Biochemist: The target is a sulfurtransferase TusA family protein from Halobacteroidaceae.

Target sequence: MKEIRLDLVGEICPIPLLKVRERLSKLKKGQRLIILTDQTVAIRNIMDLLEEKGYDFEVEEPKLGIWQIDAVKG

Starting minibinder: SFKRALRYAKVYFAEIREEVEAEDLSEEDRKEKIQELVNKYFAEEPDYKALSSKKKKKVNEYLADFFAEVSFADLSDEKIFEILEMFRKARNQ

Modelled complex:
């Protein structure tokens, strides 16, 4: 199992979405991308991108104001 | 799908939390702000969108009253599910 972590805590818009887009372009089928951010508006934008690109994903807020997305290309 | 609706609702309530807590609002203004933001973020959620204006007002008042007693930080996935079901049930009445 391959898991890639992208820690975007502290990054402000538009950087989180740009970095996620770049990393998704390098993902192979079956690889997992774990995204962390403290920008709640970025999560909505990232979810939109993941749906557009056909990823399966889960969203959690493990700490107040800290978001985690666990995505995999199907 | 319901899984998608739950994911977006979690984020919408977090955005509402942040906007409401960004200001030092009176109790009355806070309730009005919550209702405004529920309308804004859930505008395109199918079950909410399908509600009449009267039903939207009722569910929004319920939510504003609920968040006067329960912190946004204590909002569970189970409660979000119940809120989404409230929209669906209100639509069918």
């Amino acid at each position: 199992m391959k898991e890639i972590r992208l820690d975007l805590v502290g990054e402000i818009c538009p950087i989180p979405l740009l970095k996620v887009r770049e990393r998704l372009s390098k993902l192979k089928k079956g690889q997992r991308l774990i995204i962390l951010t403290d920008q709640t508006v970025a999560i909505r934008n990232i979810m939109d991108l993941l749906e557009e690109k056909g990823y399966d994903f889960e969203v959690e807020e493990p700490k107040l104001g800290i978001w985690q997305i666990d995505a995999v290309k199907g | 799908s319901f899984k998608r609706a739950l994911r977006y609702a979690k984020v919408y309530f977090a955005e509402i939390r942040e906007e409401v807590e960004a200001e030092d609002l009176s109790e009355e203004d806070r309730k009005e702000k919550i209702q405004e933001l529920v309308n804004k973020y859930f505008a395109e959620e199918p079950d909410y969108k399908a509600l009449s204006s009267k039903k939207k007002k009722k569910v929004n008042e319920y939510l504003a009253d609920f968040f006067a007693e329960v912190s946004f930080a204590d909002l569970s996935d189970e409660k979000i599910f119940e809120i989404l079901e409230m929209f669906r049930k209100a639509r069918n009445q």

Structural biologist: All the structures and binding outcomes here are computed rather than measured.

Biochemist: The first round pairs K3E and E15A in the binder's first helix, where Lys3 forms a salt bridge with target Glu58, and Glu15 bridges to target Arg44 and rests on Thr40. Good or bad for binding?

Structural biologist: Very bad, the prediction says, and no reliable pose emerges. Position 3 now risks repelling Glu58 while position 15 loses most of its side chain, so the blame can't be divided.

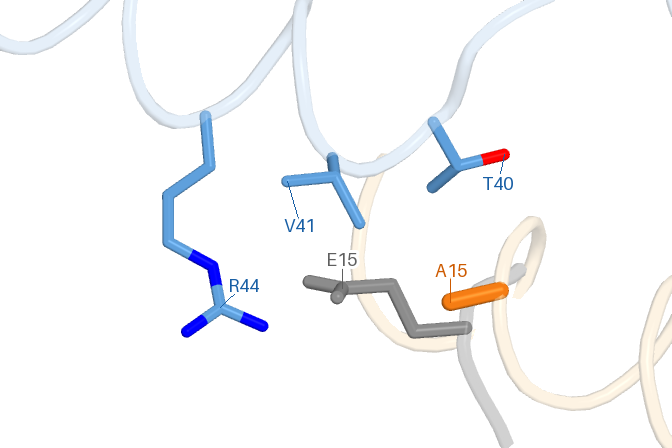
E15A beside target Thr40, Val41 and Arg44, with the old side chain gray, the new one orange and target residues blue. These views use one predicted model apiece and draw its polar contacts as dashes; the text follows the consensus of the predictions, so the two can differ.

Biochemist: Binder Arg7 pairs with target Glu51, lies against Phe57 and hydrogen-bonds to its backbone. Is binding gained or reduced with R7W?

Structural biologist: Reduced, as modelled. Trp7 keeps the backbone bond and covers target Phe57, Glu58 and Val59, but the salt bridge goes, as do hydrogen bonds from binder Lys10 and Glu18. In this setting, those losses may outweigh the packing.

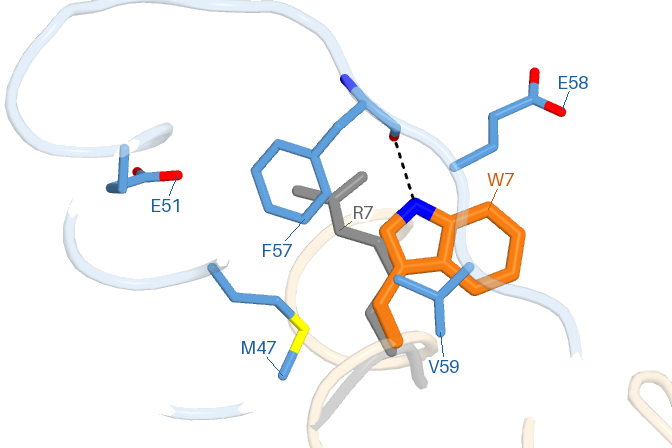
R7W with target Glu51, Phe57, Glu58 and Val59.

Biochemist: Binder Val11 nestles against target Ile43, Met47 and Trp67. True or false: V11W binds less tightly than the incumbent, our best design so far.

Structural biologist: True, by prediction. The pose becomes uncertain, so contacts offer no explanation. The large ring may be hard to accommodate among its present neighbors.

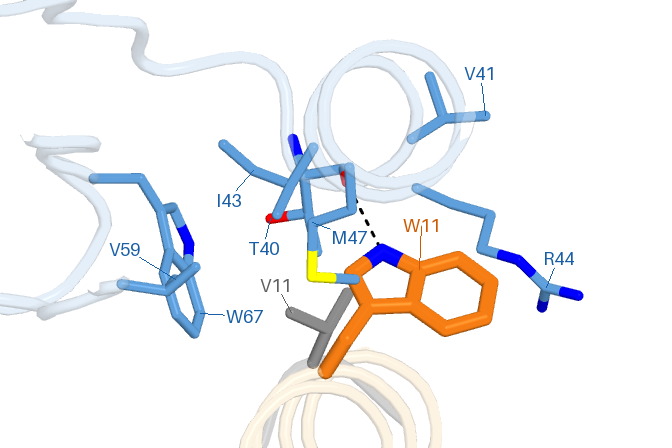
V11W among target Ile43, Arg44, Met47 and Trp67.

Biochemist: Binder Arg4 leans on target Glu51 and forms a salt bridge with it. How does R4H fare?

Structural biologist: Worse, computationally. His4 still touches Glu51 and hydrogen-bonds to it, while binder Lys3 and Arg7 gain bridges to target Asp56. Trading a charge pair for a hydrogen bond may be costly here, though the contacts are mixed.

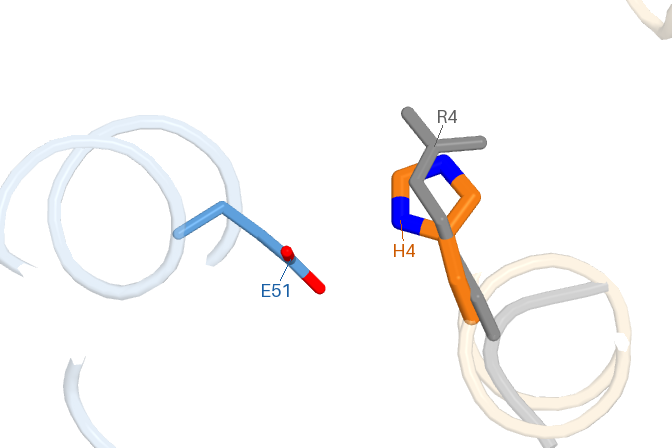
R4H next to target Glu51.

Biochemist: Binder Arg17 reaches a target loop, pairing with Glu61 and lying against Leu64. Is R17A good or bad?

Structural biologist: Very bad in the prediction, with no dependable pose. Arginine probably suits this loop twice over, offering a charged tip to the acid and a long stem to the leucine.

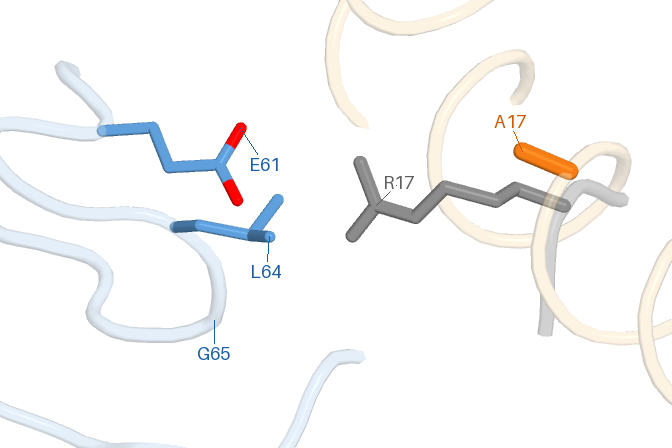
R17A near target Glu61 and Leu64.

Biochemist: Ala73, in a binder loop, just grazes target Leu64. Is binding gained or reduced with A73K?

Structural biologist: Neither; predicted binding is about unchanged. Lysine also only brushes Leu64, apparently finding nothing to grip, and the swap isn't kept.

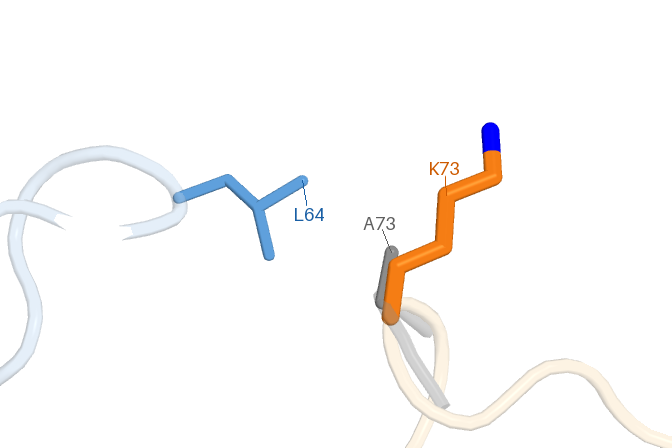
A73K beside target Leu64.

Biochemist: Now R17I with E18L. Binder Arg17 holds target Glu61 and Leu64, and Glu18 hydrogen-bonds to target Thr40. True or false: this variant binds less tightly.

Structural biologist: True, and the predicted drop is large. No trustworthy pose remains. Neither hydrophobic side chain can replace the polar bonds, although losing Arg17 could be enough by itself.

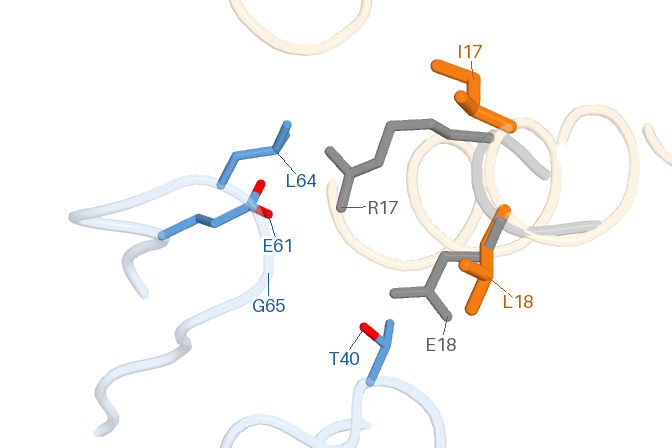
R17I and E18L laid onto the earlier design's pose, with target Thr40, Glu61 and Leu64.

Biochemist: Binder Tyr8 lies along the target helix at Arg44, Met47 and Glu51, hydrogen-bonding to Asp48. How does Y8N fare alongside E15S, which replaces the glutamate touching Thr40 and Arg44?

Structural biologist: Far worse, as computed, and the binder has no clear placement. Both side chains shrink, plausibly leaving that helix poorly covered, but their effects aren't separable.

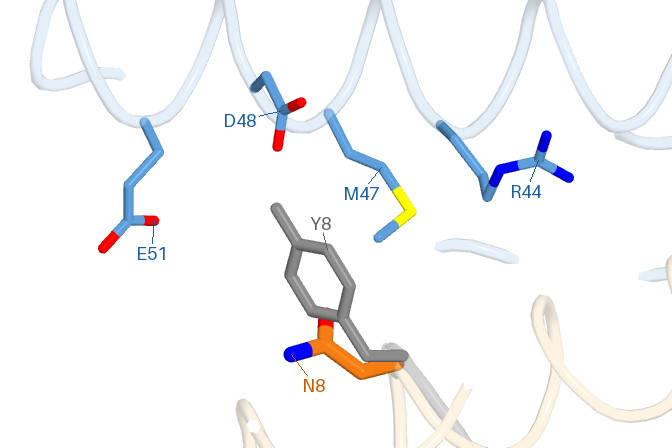
Y8N facing target Arg44, Met47, Asp48 and Glu51.

Biochemist: Binder Ala14 sits against target Trp67. Is A14V good or bad?

Structural biologist: Very bad for predicted binding, with no convincing pose. I suspect the space is too tight for a branched side chain, and valine also favors helices less than alanine does.

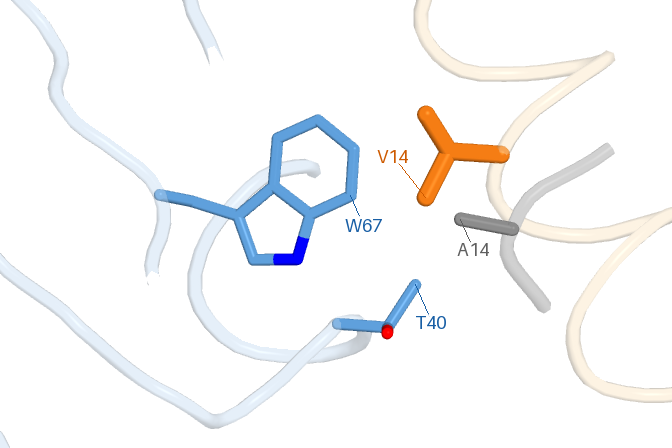
A14V near target Thr40 and Trp67.

Biochemist: Take K3H with Y8M. Binder Lys3 pairs with target Glu58, and Tyr8 spans the target helix and bonds to Asp48. Is binding gained or reduced?

Structural biologist: Sharply reduced in the model, which finds no settled pose. Histidine is mostly uncharged, and methionine lacks tyrosine's ring and hydroxyl. Either loss could matter.

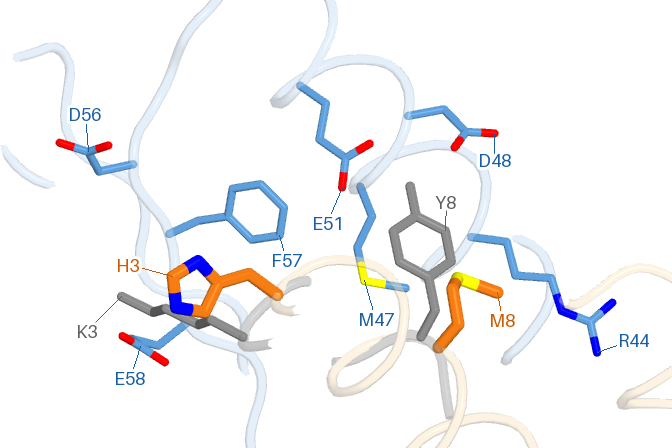
K3H and Y8M with target Arg44, Met47, Asp48, Glu51 and Glu58.

Biochemist: Next come R4W and A73E, replacing the binder arginine paired with target Glu51 and the alanine skimming Leu64. True or false: this binds less tightly.

Structural biologist: True; it's predicted to be much weaker, and its placement is unreliable. Tryptophan gives up the salt bridge and adds bulk, but the new acid could also contribute.

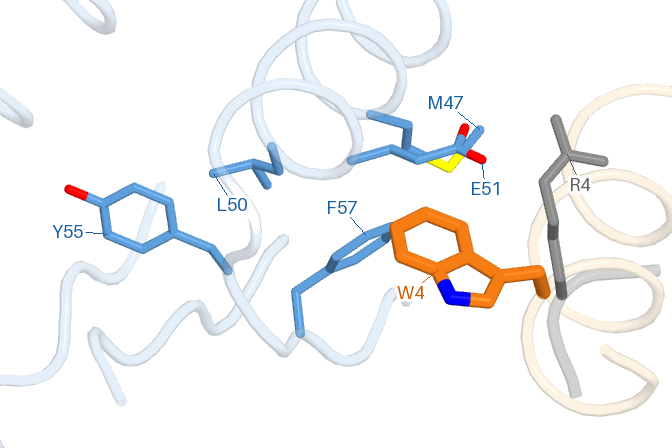
R4W near target Met47, Glu51 and Phe57.

Biochemist: How does E15D fare, shortening the binder side chain that meets target Thr40 and Arg44?

Structural biologist: Worse, by prediction, and without a firm pose. The charge is preserved, so reach or helix preference may count for more here.

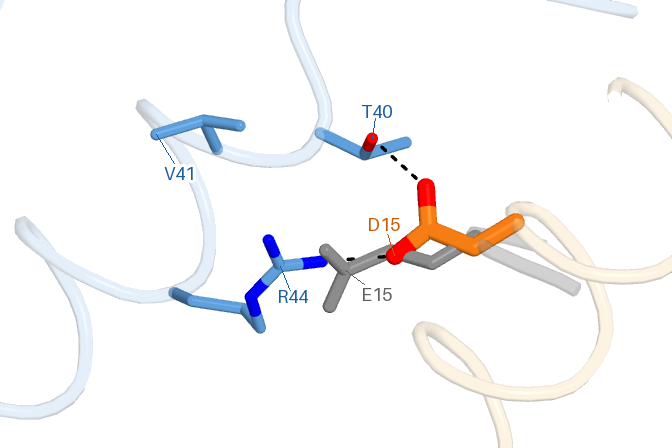
E15D beside target Thr40, Val41 and Arg44.

Biochemist: Ser71, in a binder loop, makes no lasting contact with the target. Is S71G good or bad?

Structural biologist: Bad, as computed. Glycine makes no steady contact either, so the interface doesn't explain it. Perhaps the loop loosens.

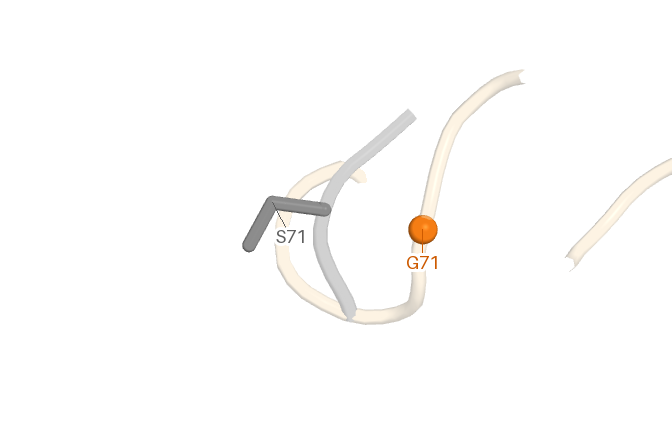
S71G, with no target residue close enough to draw.

Biochemist: The incumbent is still the starting design, with Glu15 against target Thr40 and bridged to Arg44. Is binding gained or reduced with E15M?

Structural biologist: Gained, the model predicts, and this becomes the incumbent. Met15 packs against target Thr40, Val41 and Arg44. The salt bridge is evidently dispensable: a long, nonpolar side chain seems to cover this patch better, which also fits aspartate's poor showing.

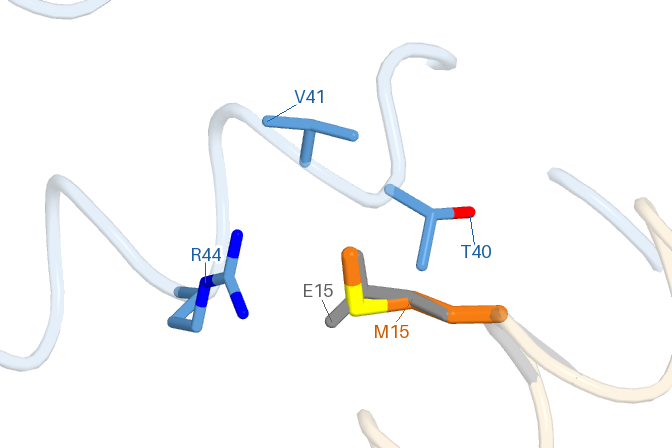
E15M beside target Thr40, Val41 and Arg44.

Biochemist: In this incumbent, Arg7 bonds to the backbone of target Phe57 and rests on Phe57 and Val59. True or false: R7G binds less tightly.

Structural biologist: True, in the prediction. Gly7 hardly reaches target Met47, and despite some new contacts nearby, binder Val11 loses Met47 and Met15 loses Arg44. Glycine likely leaves the target strand uncovered and makes the binder helix floppier.

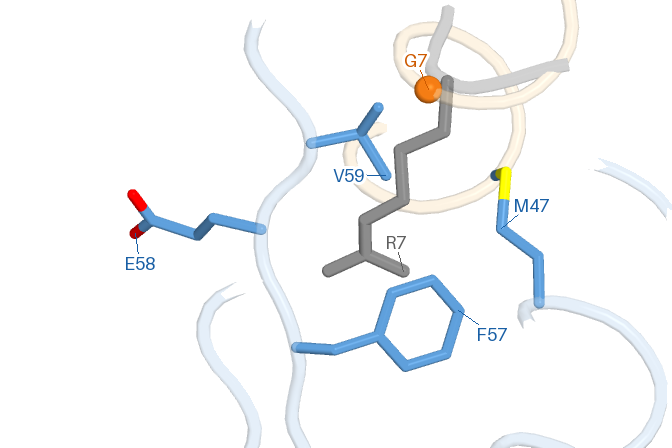
R7G with target Met47, Phe57, Glu58 and Val59.

Biochemist: With Met15 present, binder Val11 touches target Arg44, Met47 and Trp67. How does V11W fare now?

Structural biologist: Better, as modelled, so it's carried forward. Trp11 packs against target Thr40, Ile43, Arg44 and Met47, and hydrogen-bonds to Thr40's backbone. Binder Tyr8 gains packing on Arg44 as Met15 gives it up. The same swap hurt alongside Glu15, so position 15 makes the difference, perhaps because methionine yields room to the ring.

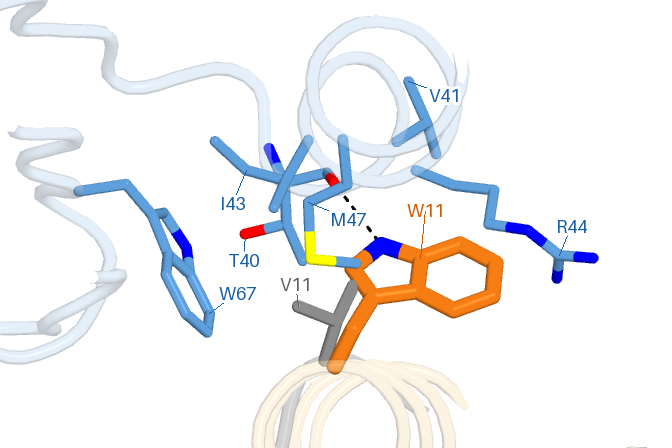
V11W among target Thr40, Ile43, Arg44 and Met47.

Biochemist: Now R4H and R7W together. Binder Arg4 only packs against target Glu51 here, while Arg7 bridges to Glu51, rests on Phe57 and bonds to its backbone. Good or bad?

Structural biologist: Good, by prediction, and both are kept. His4 touches target Glu51 and Phe57. Trp7 retains the backbone bond and lies across Phe57, Glu58 and Val59. Binder Lys10 trades polar bonds for packing on target Val59 and Glu60, and binder Asp77 no longer sits close to the like-charged Glu60.

Each swap hurt alone in the starting design. Arg4 now has no salt bridge to lose, which may help, but I can't tell whether the pairing or the earlier swaps turn things around.

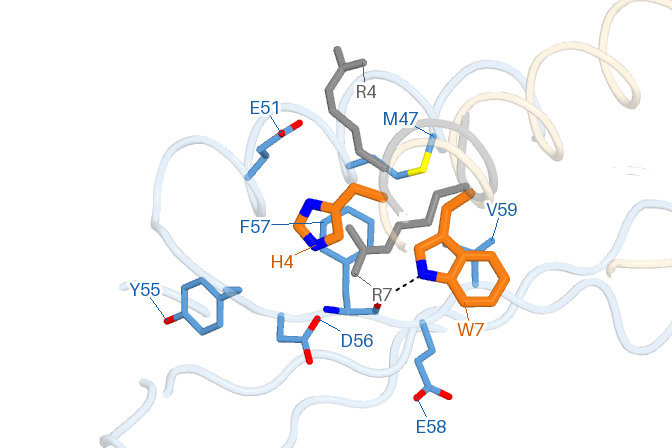
R4H and R7W with target Glu51, Phe57, Glu58 and Val59.

Biochemist: The binder's own Glu61, in its fourth helix, has no stable target contact. Is binding gained or reduced with E61K?

Structural biologist: Neither; it's predicted to be roughly equal. Lysine doesn't engage the target either, presumably why the charge reversal matters little. The incumbent stays.

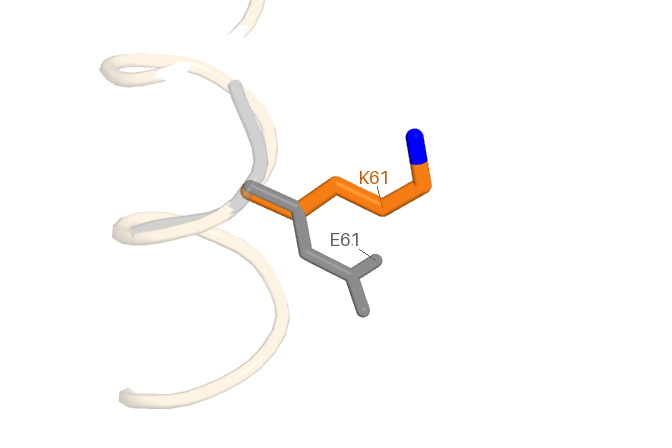
E61K on the binder, with no target residue near enough to show.

Biochemist: Which design is best overall?

Structural biologist: The one carrying R4H, R7W, V11W and E15M. Its modelled interface is confident, and its predicted binding is far better than the start's.

Final sequence: SFKHALWYAKWYFAMIREEVEAEDLSEEDRKEKIQELVNKYFAEEPDYKALSSKKKKKVNEYLADFFAEVSFADLSDEKIFEILEMFRKARNQ

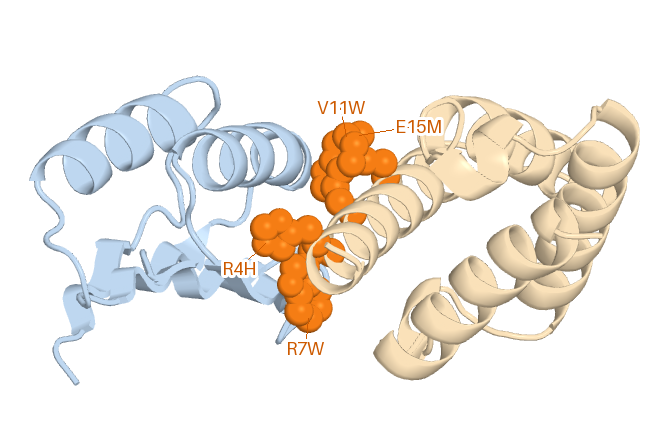
The whole final complex, with the target pale blue, the binder pale orange and side chains that differ from the start as orange spheres.

Biochemist: What does this target want from a binder?

Structural biologist: The predictions favor one helix laid across the target's helix and neighboring strands. Against the target helix, they favor a long, nonpolar Met15, a bulky Trp11 once that methionine is present, and Tyr8 for packing and hydrogen bonds. Toward the strand around target Phe57, they favor His4 and Trp7 together in that setting. Binder position 14 should stay small against target Trp67, and Arg17 should keep its hold on target Glu61 and Leu64.

The best design also retains Lys3 by target Asp56 and Glu58, Lys10 along the strand, and Glu18 at Thr40, though none is tested alone. The predictions discourage short side chains at 15, glycine at 7 or 71, valine at 14, and giving up Arg17. They also warn against dismissing a large aromatic residue after one try, since its fit can depend on its neighbors.